The target is a bacterial carrier domain-containing protein, of which the sequence used here may be a single domain. The site is largely helical, with adjoining loop residues, and mixes nonpolar side chains with polar and acidic ones. The binder is a nanobody, numbered sequentially along its chain. All structures and binding effects described here are model predictions, not experimental findings.

Target sequence: MDSALFLENIHEALNNQVDELTLETAFQELEKWDSLASVSTVAMIYAEYDVQVSGDELLSCKTLGELKNKIVQKQQMLS

Starting nanobody: QVQLQESGGGLVQPGGSLRLSCAASGSIDSIAFMGWYRQVPGKERELVATILTEELQMFADSARGRFTISRGNAKNTVYLQMNNLKPEDTAVYYCWSMRVGSYGDPTWGQGTQVTVSS

Predicted structure:
């Protein structure tokens, strides 16, 4: 998975209302992170990466890097 | 463009049940996800429930275990079954939808009032 594209997709899911995102970003601590952000992120992951990451699984990830790894793990299980 | 119409709201006693319905019309082929938010006067809208697939649903903590969400067979209708209603569930309930490729920019309905009072 391309990290730059992933970060761009996350940025778009937050309606481009956040400044700088990196794989080290603790996304749930962002001021703009709310329930709509969570729903939009889960929806984006399903549509762009073809895997289902539940709300609970999203909450288990602290950083965007951890979330990216979760997605990759789920994609490999669909082999 | 999509239009959303809610129905099923009303007055109910504590402990009662209501079933809300939302019908989408217009460019419904672009709808990927549907759900429900609610708003208490003077407060921001808050998540109640959303459904992406039968296996991928999200609920607010206050709704978990009391509310269920489902989609109709034609995928242009979403239902919210609310059981064991409490006075704090009193709010305007809004249907919303989200298109593929337009995350973070939902379409909202006009809302339906739910009042839980003895």

Each mutant is built on and compared with the incumbent, the best design so far. Substitutions always refer to the binder.

## Mutant 1: W96->M/D105->N

In CDR3, W96 packs against target V39, while D105 has no stable contact. The predicted effect of W96->M/D105->N is stronger binding, and this mutant becomes the incumbent. M96 only grazes target L36, but N105 hydrogen-bonds to target N15, and binder F33 now reaches V39. Either the new bond or the lost bulk could help; the pair does not separate them.

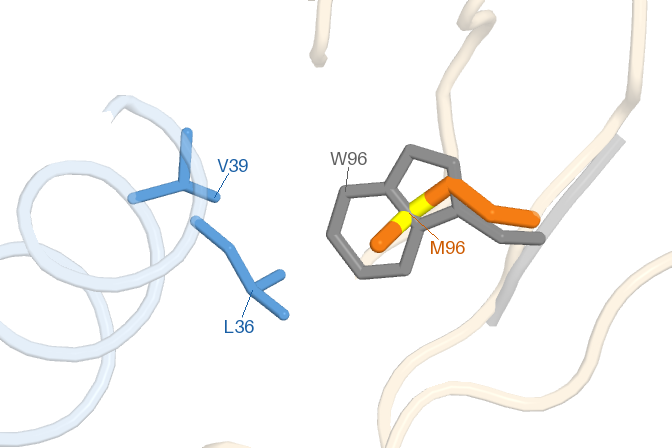
W96->M near target L36 and V39, with the old side chain gray, the new one orange and target residues blue. Each close-up shows one of several predicted models, with close polar atoms joined by dashes; the text goes by what most predictions agree on, which may be fewer bonds.

## Mutant 2: M58->K/M96->W

M58 in CDR2 lies against target S38, V39, V42 and G55, and M96 brushes L36. In a word, the prediction is worse, and by a wide margin. No reliable pose emerges. A charge beside the target's valines is a plausible cause, but the returning tryptophan may contribute.

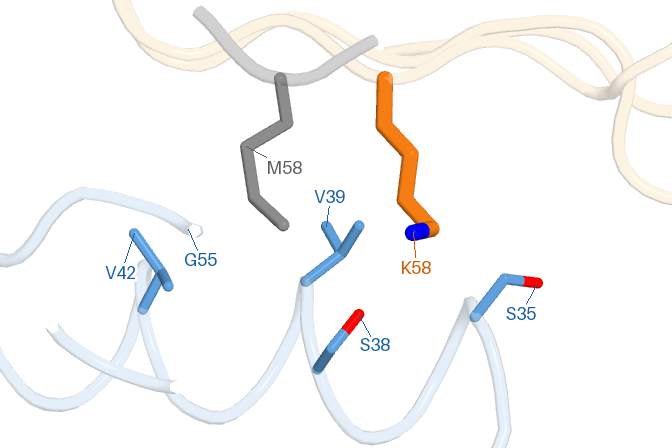
M58->K with target S35, S38, V39, V42 and G55.

## Mutant 3: L52->R

L52 in CDR2 rests on target A43 and Y46. In simulations, L52->R is predicted to bind far less favorably than the incumbent. The model cannot place the binder with confidence, perhaps because this snug, nonpolar spot cannot accommodate a long, charged side chain.

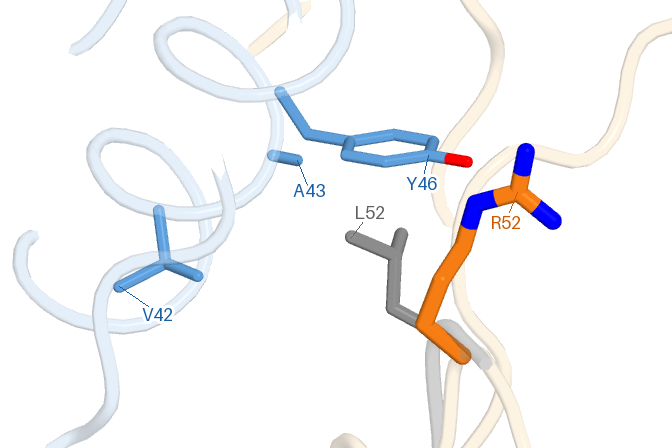
L52->R with target V42, A43 and Y46.

## Mutant 4: M58->K

Here M58, which covers target S38, V39, V42 and G55, is replaced alone. The expected effect is much weaker binding. Again there is no trustworthy pose, so lysine suffices to produce the loss seen in mutant 2. Burying its charge against the valines probably costs hydration with nothing in return.

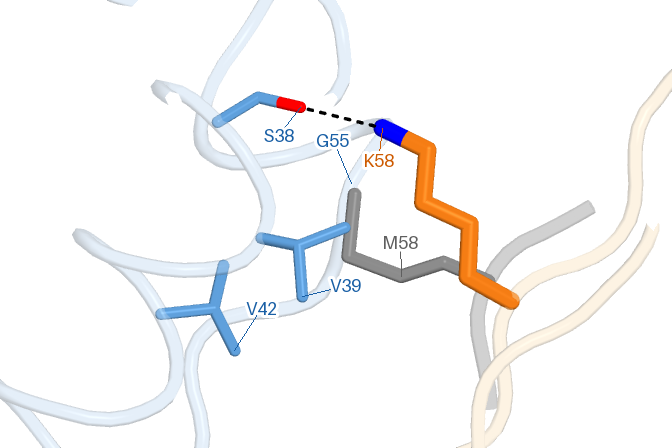
M58->K with target S38, V39, V42 and G55.

## Mutant 5: A32->L

A32 in CDR1 makes no lasting contact with the target. The computed verdict on A32->L is better, and it becomes the incumbent. Leucine reaches target A43 and A47, apparently covering nonpolar surface that alanine is too short to touch. Binder Y103 leaves A43 and hydrogen-bonds to target E48, while N105 loses its bond to N15.

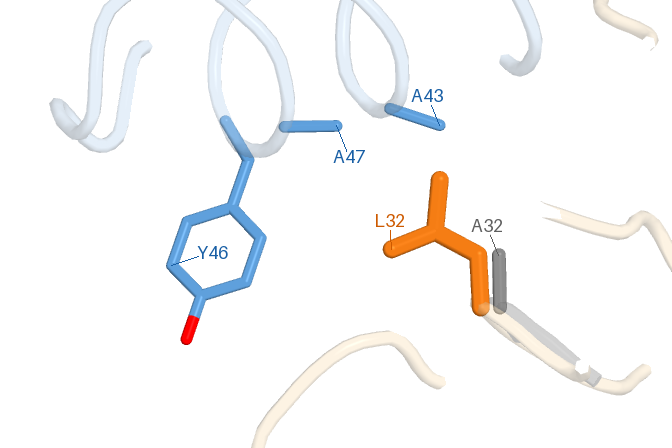
A32->L with target A43, Y46 and A47.

## Mutant 6: L56->Y

L56 in CDR2 contacts target V42, Q52 and S54. The modelled L56->Y variant binds far less favorably than the incumbent. Tyrosine meets target V42, Y46, Q52 and V53 and hydrogen-bonds to the V53 backbone, yet binder T53 loses its bond to Q52, and L47 and M58 each give up contact. The ring seems to fit only by unsettling its neighbors.

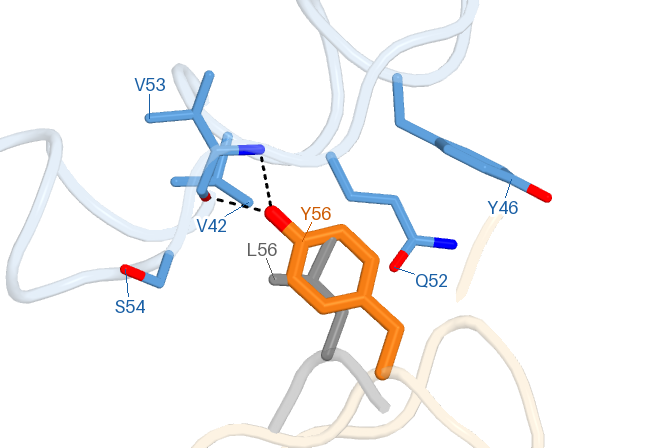
L56->Y with target V42, Y46, Q52, V53 and S54.

## Mutant 7: L32->S/M96->W

L32 sits on target A43 and A47, and M96 lightly touches L36. Binding is expected to weaken with this pair. W96 regains target V39, but S32 has no stable partner. Uncovering the alanines may be the cost, although neither substitution is isolated.

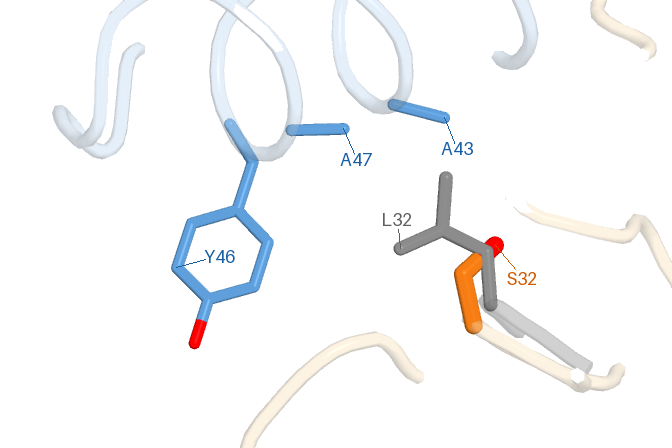
L32->S with target A43, Y46 and A47.

## Mutant 8: D29->S

D29 in CDR1 has no persistent target contact. In a word, the prediction is neutral, and the incumbent stays. Serine also stays clear of the target, suggesting that the charge here matters little.

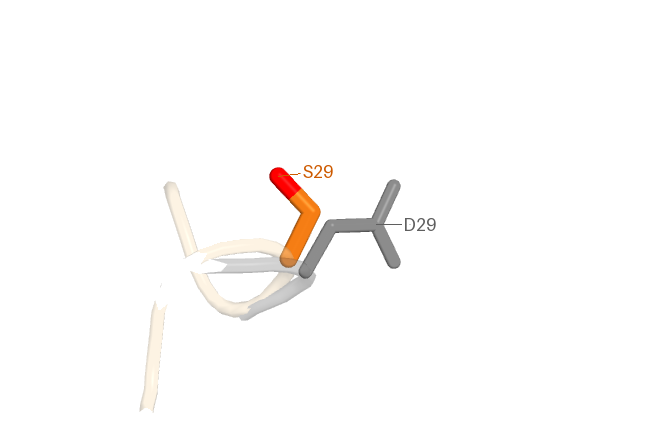
D29->S, with no target residue close enough to be drawn.

## Mutant 9: L56->S/M98->F

L56 touches target V42, Q52 and S54, while M98 in CDR3 lies against S40. In simulations, this mutant is predicted to bind much less favorably. F98 spreads over target L36, V39 and S40, but S56 retains only Q52, and binder L52 comes off A43. Lost cover on V42 and crowding by phenylalanine are both possible explanations.

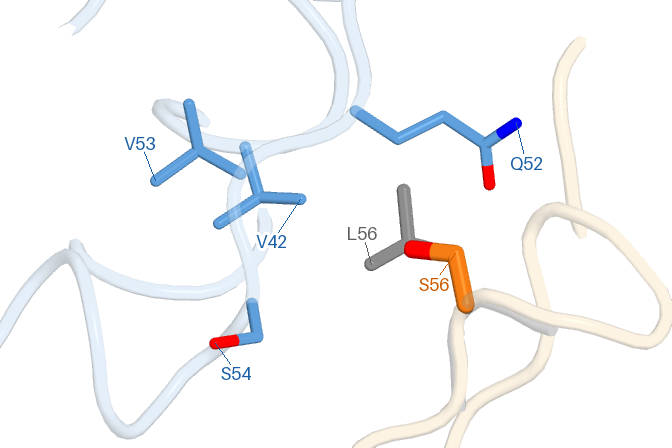
L56->S with target V42, Q52, V53 and S54.

## Mutant 10: L52->V

L52 packs against target A43 and Y46. The predicted effect of L52->V is stronger binding, making it the new incumbent. Valine keeps both partners, and binder L56 shifts from target S54 to Y46. Together with the arginine result, this suggests a tight space suited to a compact nonpolar residue.

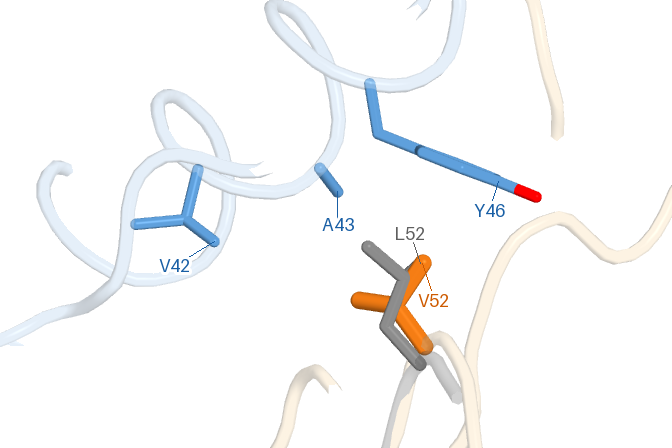
L52->V with target V42, A43 and Y46.

## Mutant 11: L32->K

L32 covers target A43 and A47. The computed verdict on L32->K is worse. Lysine finds no stable contact, and binder Y103 loses its hold on target E48. Length alone seems insufficient, since two methyl groups offer nothing to a charged tip.

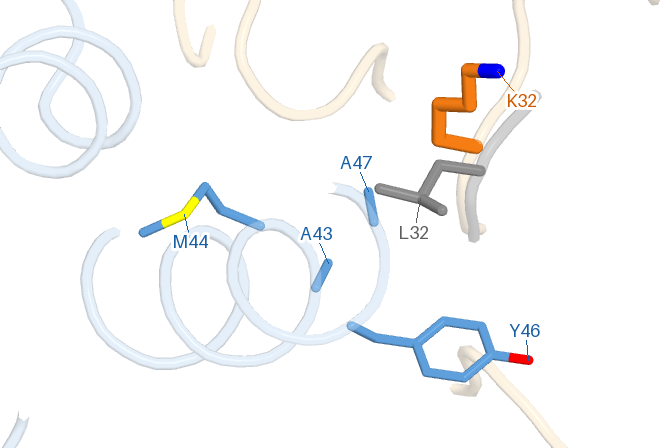
L32->K with target A43, M44, Y46 and A47.

## Mutant 12: P106->I

P106 in CDR3 leans on target L36. The modelled P106->I variant binds about as favorably as the incumbent and is not kept. Isoleucine preserves that contact, though the backbone of binder G104 loses its hydrogen bond to target S40. Either nonpolar side chain appears adequate.

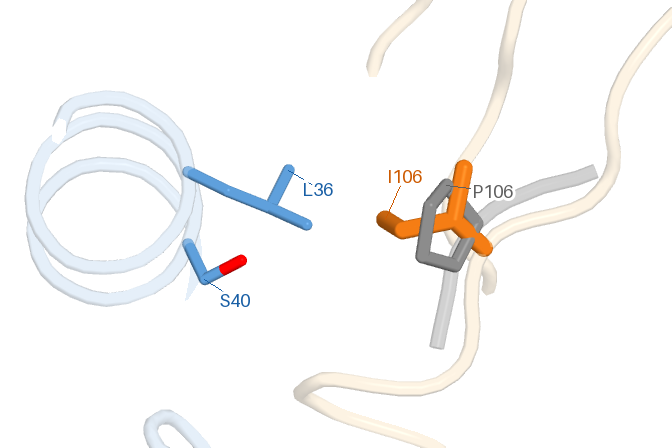
P106->I with target L36 and S40.

## Mutant 13: L56->T/G101->D

L56 now contacts target V42, Y46 and Q52, and G101 in CDR3 grazes E12. Binding is expected to become much weaker. T56 hydrogen-bonds to Q52 but abandons V42 and Y46, and D101 has no steady partner. Lost nonpolar packing may be responsible, as may an acid placed near target E12.

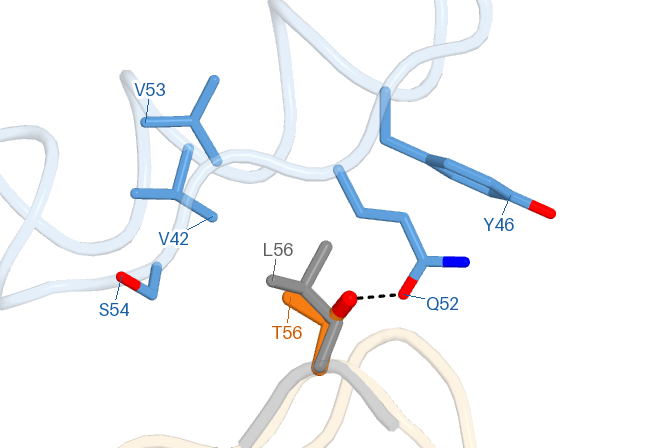
L56->T with target V42, Y46, Q52, V53 and S54.

## Mutant 14: L32->A

This reversion removes the leucine that meets target A43 and A47. In a word, the prediction is worse. Alanine again makes no lasting contact, and rearrangements around target L36 and S40 evidently do not compensate. Position 32 seems to need both reach and nonpolar character.

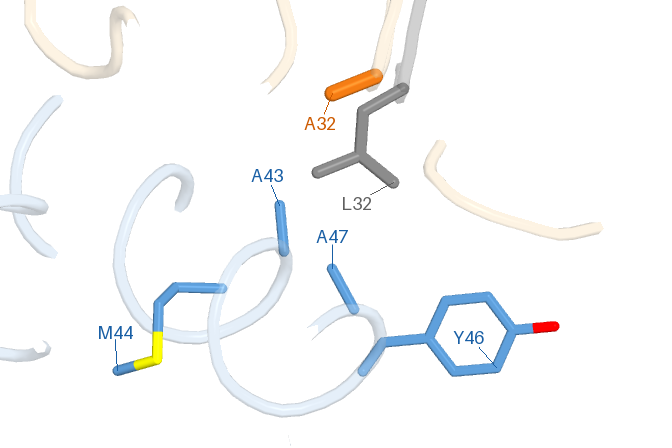
L32->A with target A43, M44, Y46 and A47.

## Mutant 15: G104->R

G104 in CDR3 hydrogen-bonds through its backbone to target S40. The modelled G104->R variant is predicted to bind less favorably than the incumbent. Arginine reaches target A13, L14 and N15, while binder Y103 gains a backbone bond to S40 but stops packing on E12 and E48. The added bulk probably displaces the loop.

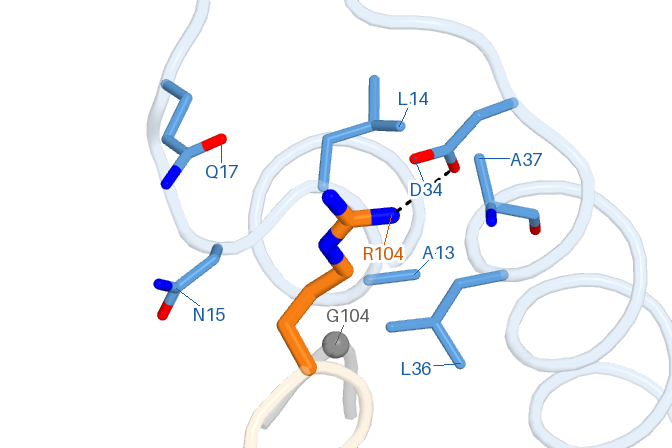
G104->R with target A13, L14, N15 and nearby residues.

## Mutant 16: T53->S

T53 in CDR2 packs against target Y46 and hydrogen-bonds to Q52. The expected effect of T53->S is weaker binding. Serine keeps a hydroxyl yet only brushes Q52. Threonine's methyl group may both engage the Y46 ring and orient the hydroxyl.

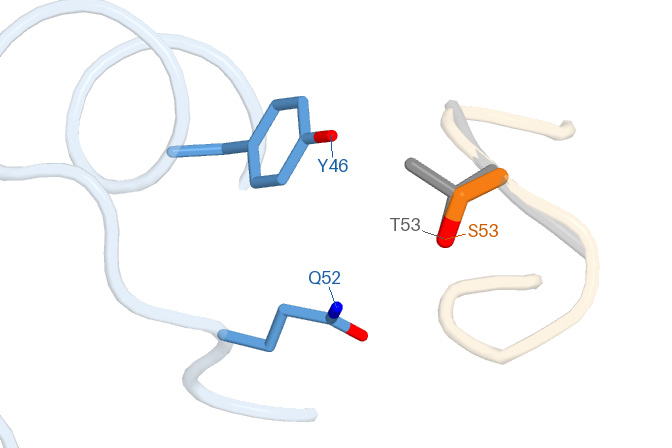
T53->S with target Y46 and Q52.

## Mutant 17: M98->G

M98 rests against target S40. The computed verdict on M98->G is better, and it becomes the incumbent. Glycine has no stable contact itself, but the backbone of binder Y103 now bonds to S40, and G104 switches from S40 to the backbone of target E12. Removing the side chain may give CDR3 the room or flexibility to settle against the target.

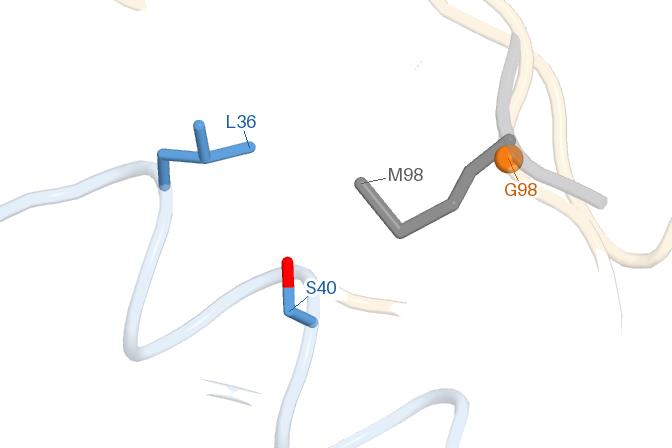
M98->G with target L36 and S40.

## Mutant 18: T50->V

T50 in CDR2 contacts target V39. The modelled T50->V variant binds about as favorably as the incumbent, which is retained. Valine has a similar shape and keeps the contact, with small shifts elsewhere, so the hydroxyl appears dispensable.

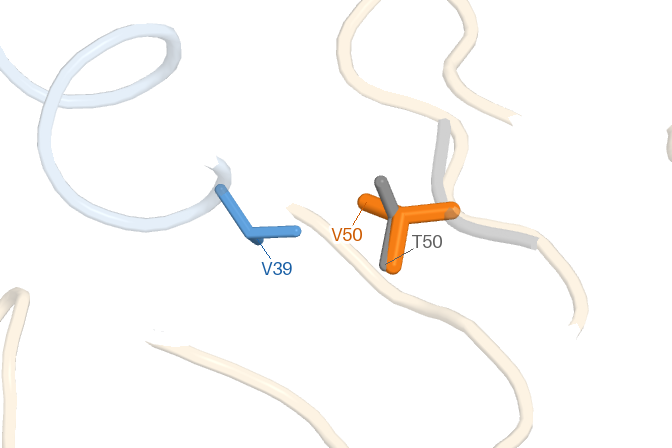
T50->V with target V39.

## The resulting design

The best design is mutant 17, which carries A32->L/L52->V/W96->M/M98->G/D105->N. It is predicted to bind far better than the starting nanobody, and its interface is modelled with confidence.

Final sequence: QVQLQESGGGLVQPGGSLRLSCAASGSIDSILFMGWYRQVPGKERELVATIVTEELQMFADSARGRFTISRGNAKNTVYLQMNNLKPEDTAVYYCMSGRVGSYGNPTWGQGTQVTVSS

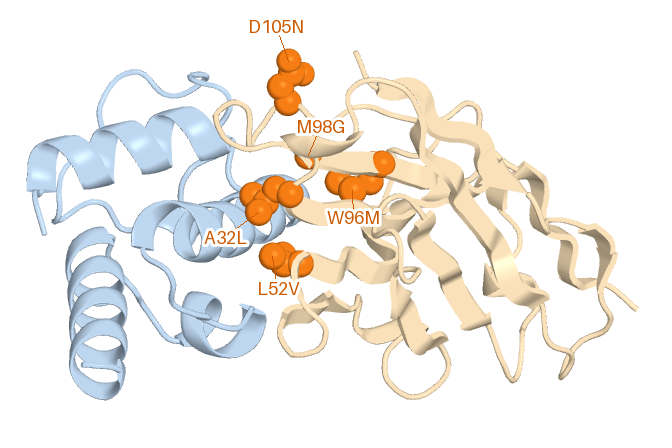
The final complex, with the target pale blue, the binder pale orange and side chains that differ from the start as orange spheres.

## What the target asks of a binder

The predictions favor well-fitted nonpolar cover over target V39, V42, A43, Y46 and A47. On the binder, this means leucine at 32 to reach the alanines, compact valine at 52, leucine at 56 and methionine at 58. Threonine at 53 is favored over serine, combining packing on target Y46 with a hydrogen bond to Q52.

Binder F33, Y37, L47 and Y103 also carry the modelled interface, though none is varied. F33 and L47 help cover target V39, Y37 bonds to S35 and the L36 backbone, and Y103 stretches from E12 to E48. In CDR3, glycine is favored at 98 and 104, while M96 and N105 are supported only as a pair. Positions 29, 50 and 106 tolerate the substitutions tried.

The predictions argue against positive charge at binder positions 32, 52, 58 and 104, and against tyrosine at 56. Small polar residues at 56 also fare poorly, though only in double mutants. Extra contacts are no guarantee of improvement: the model prefers side chains that fill the available space without displacing their neighbors.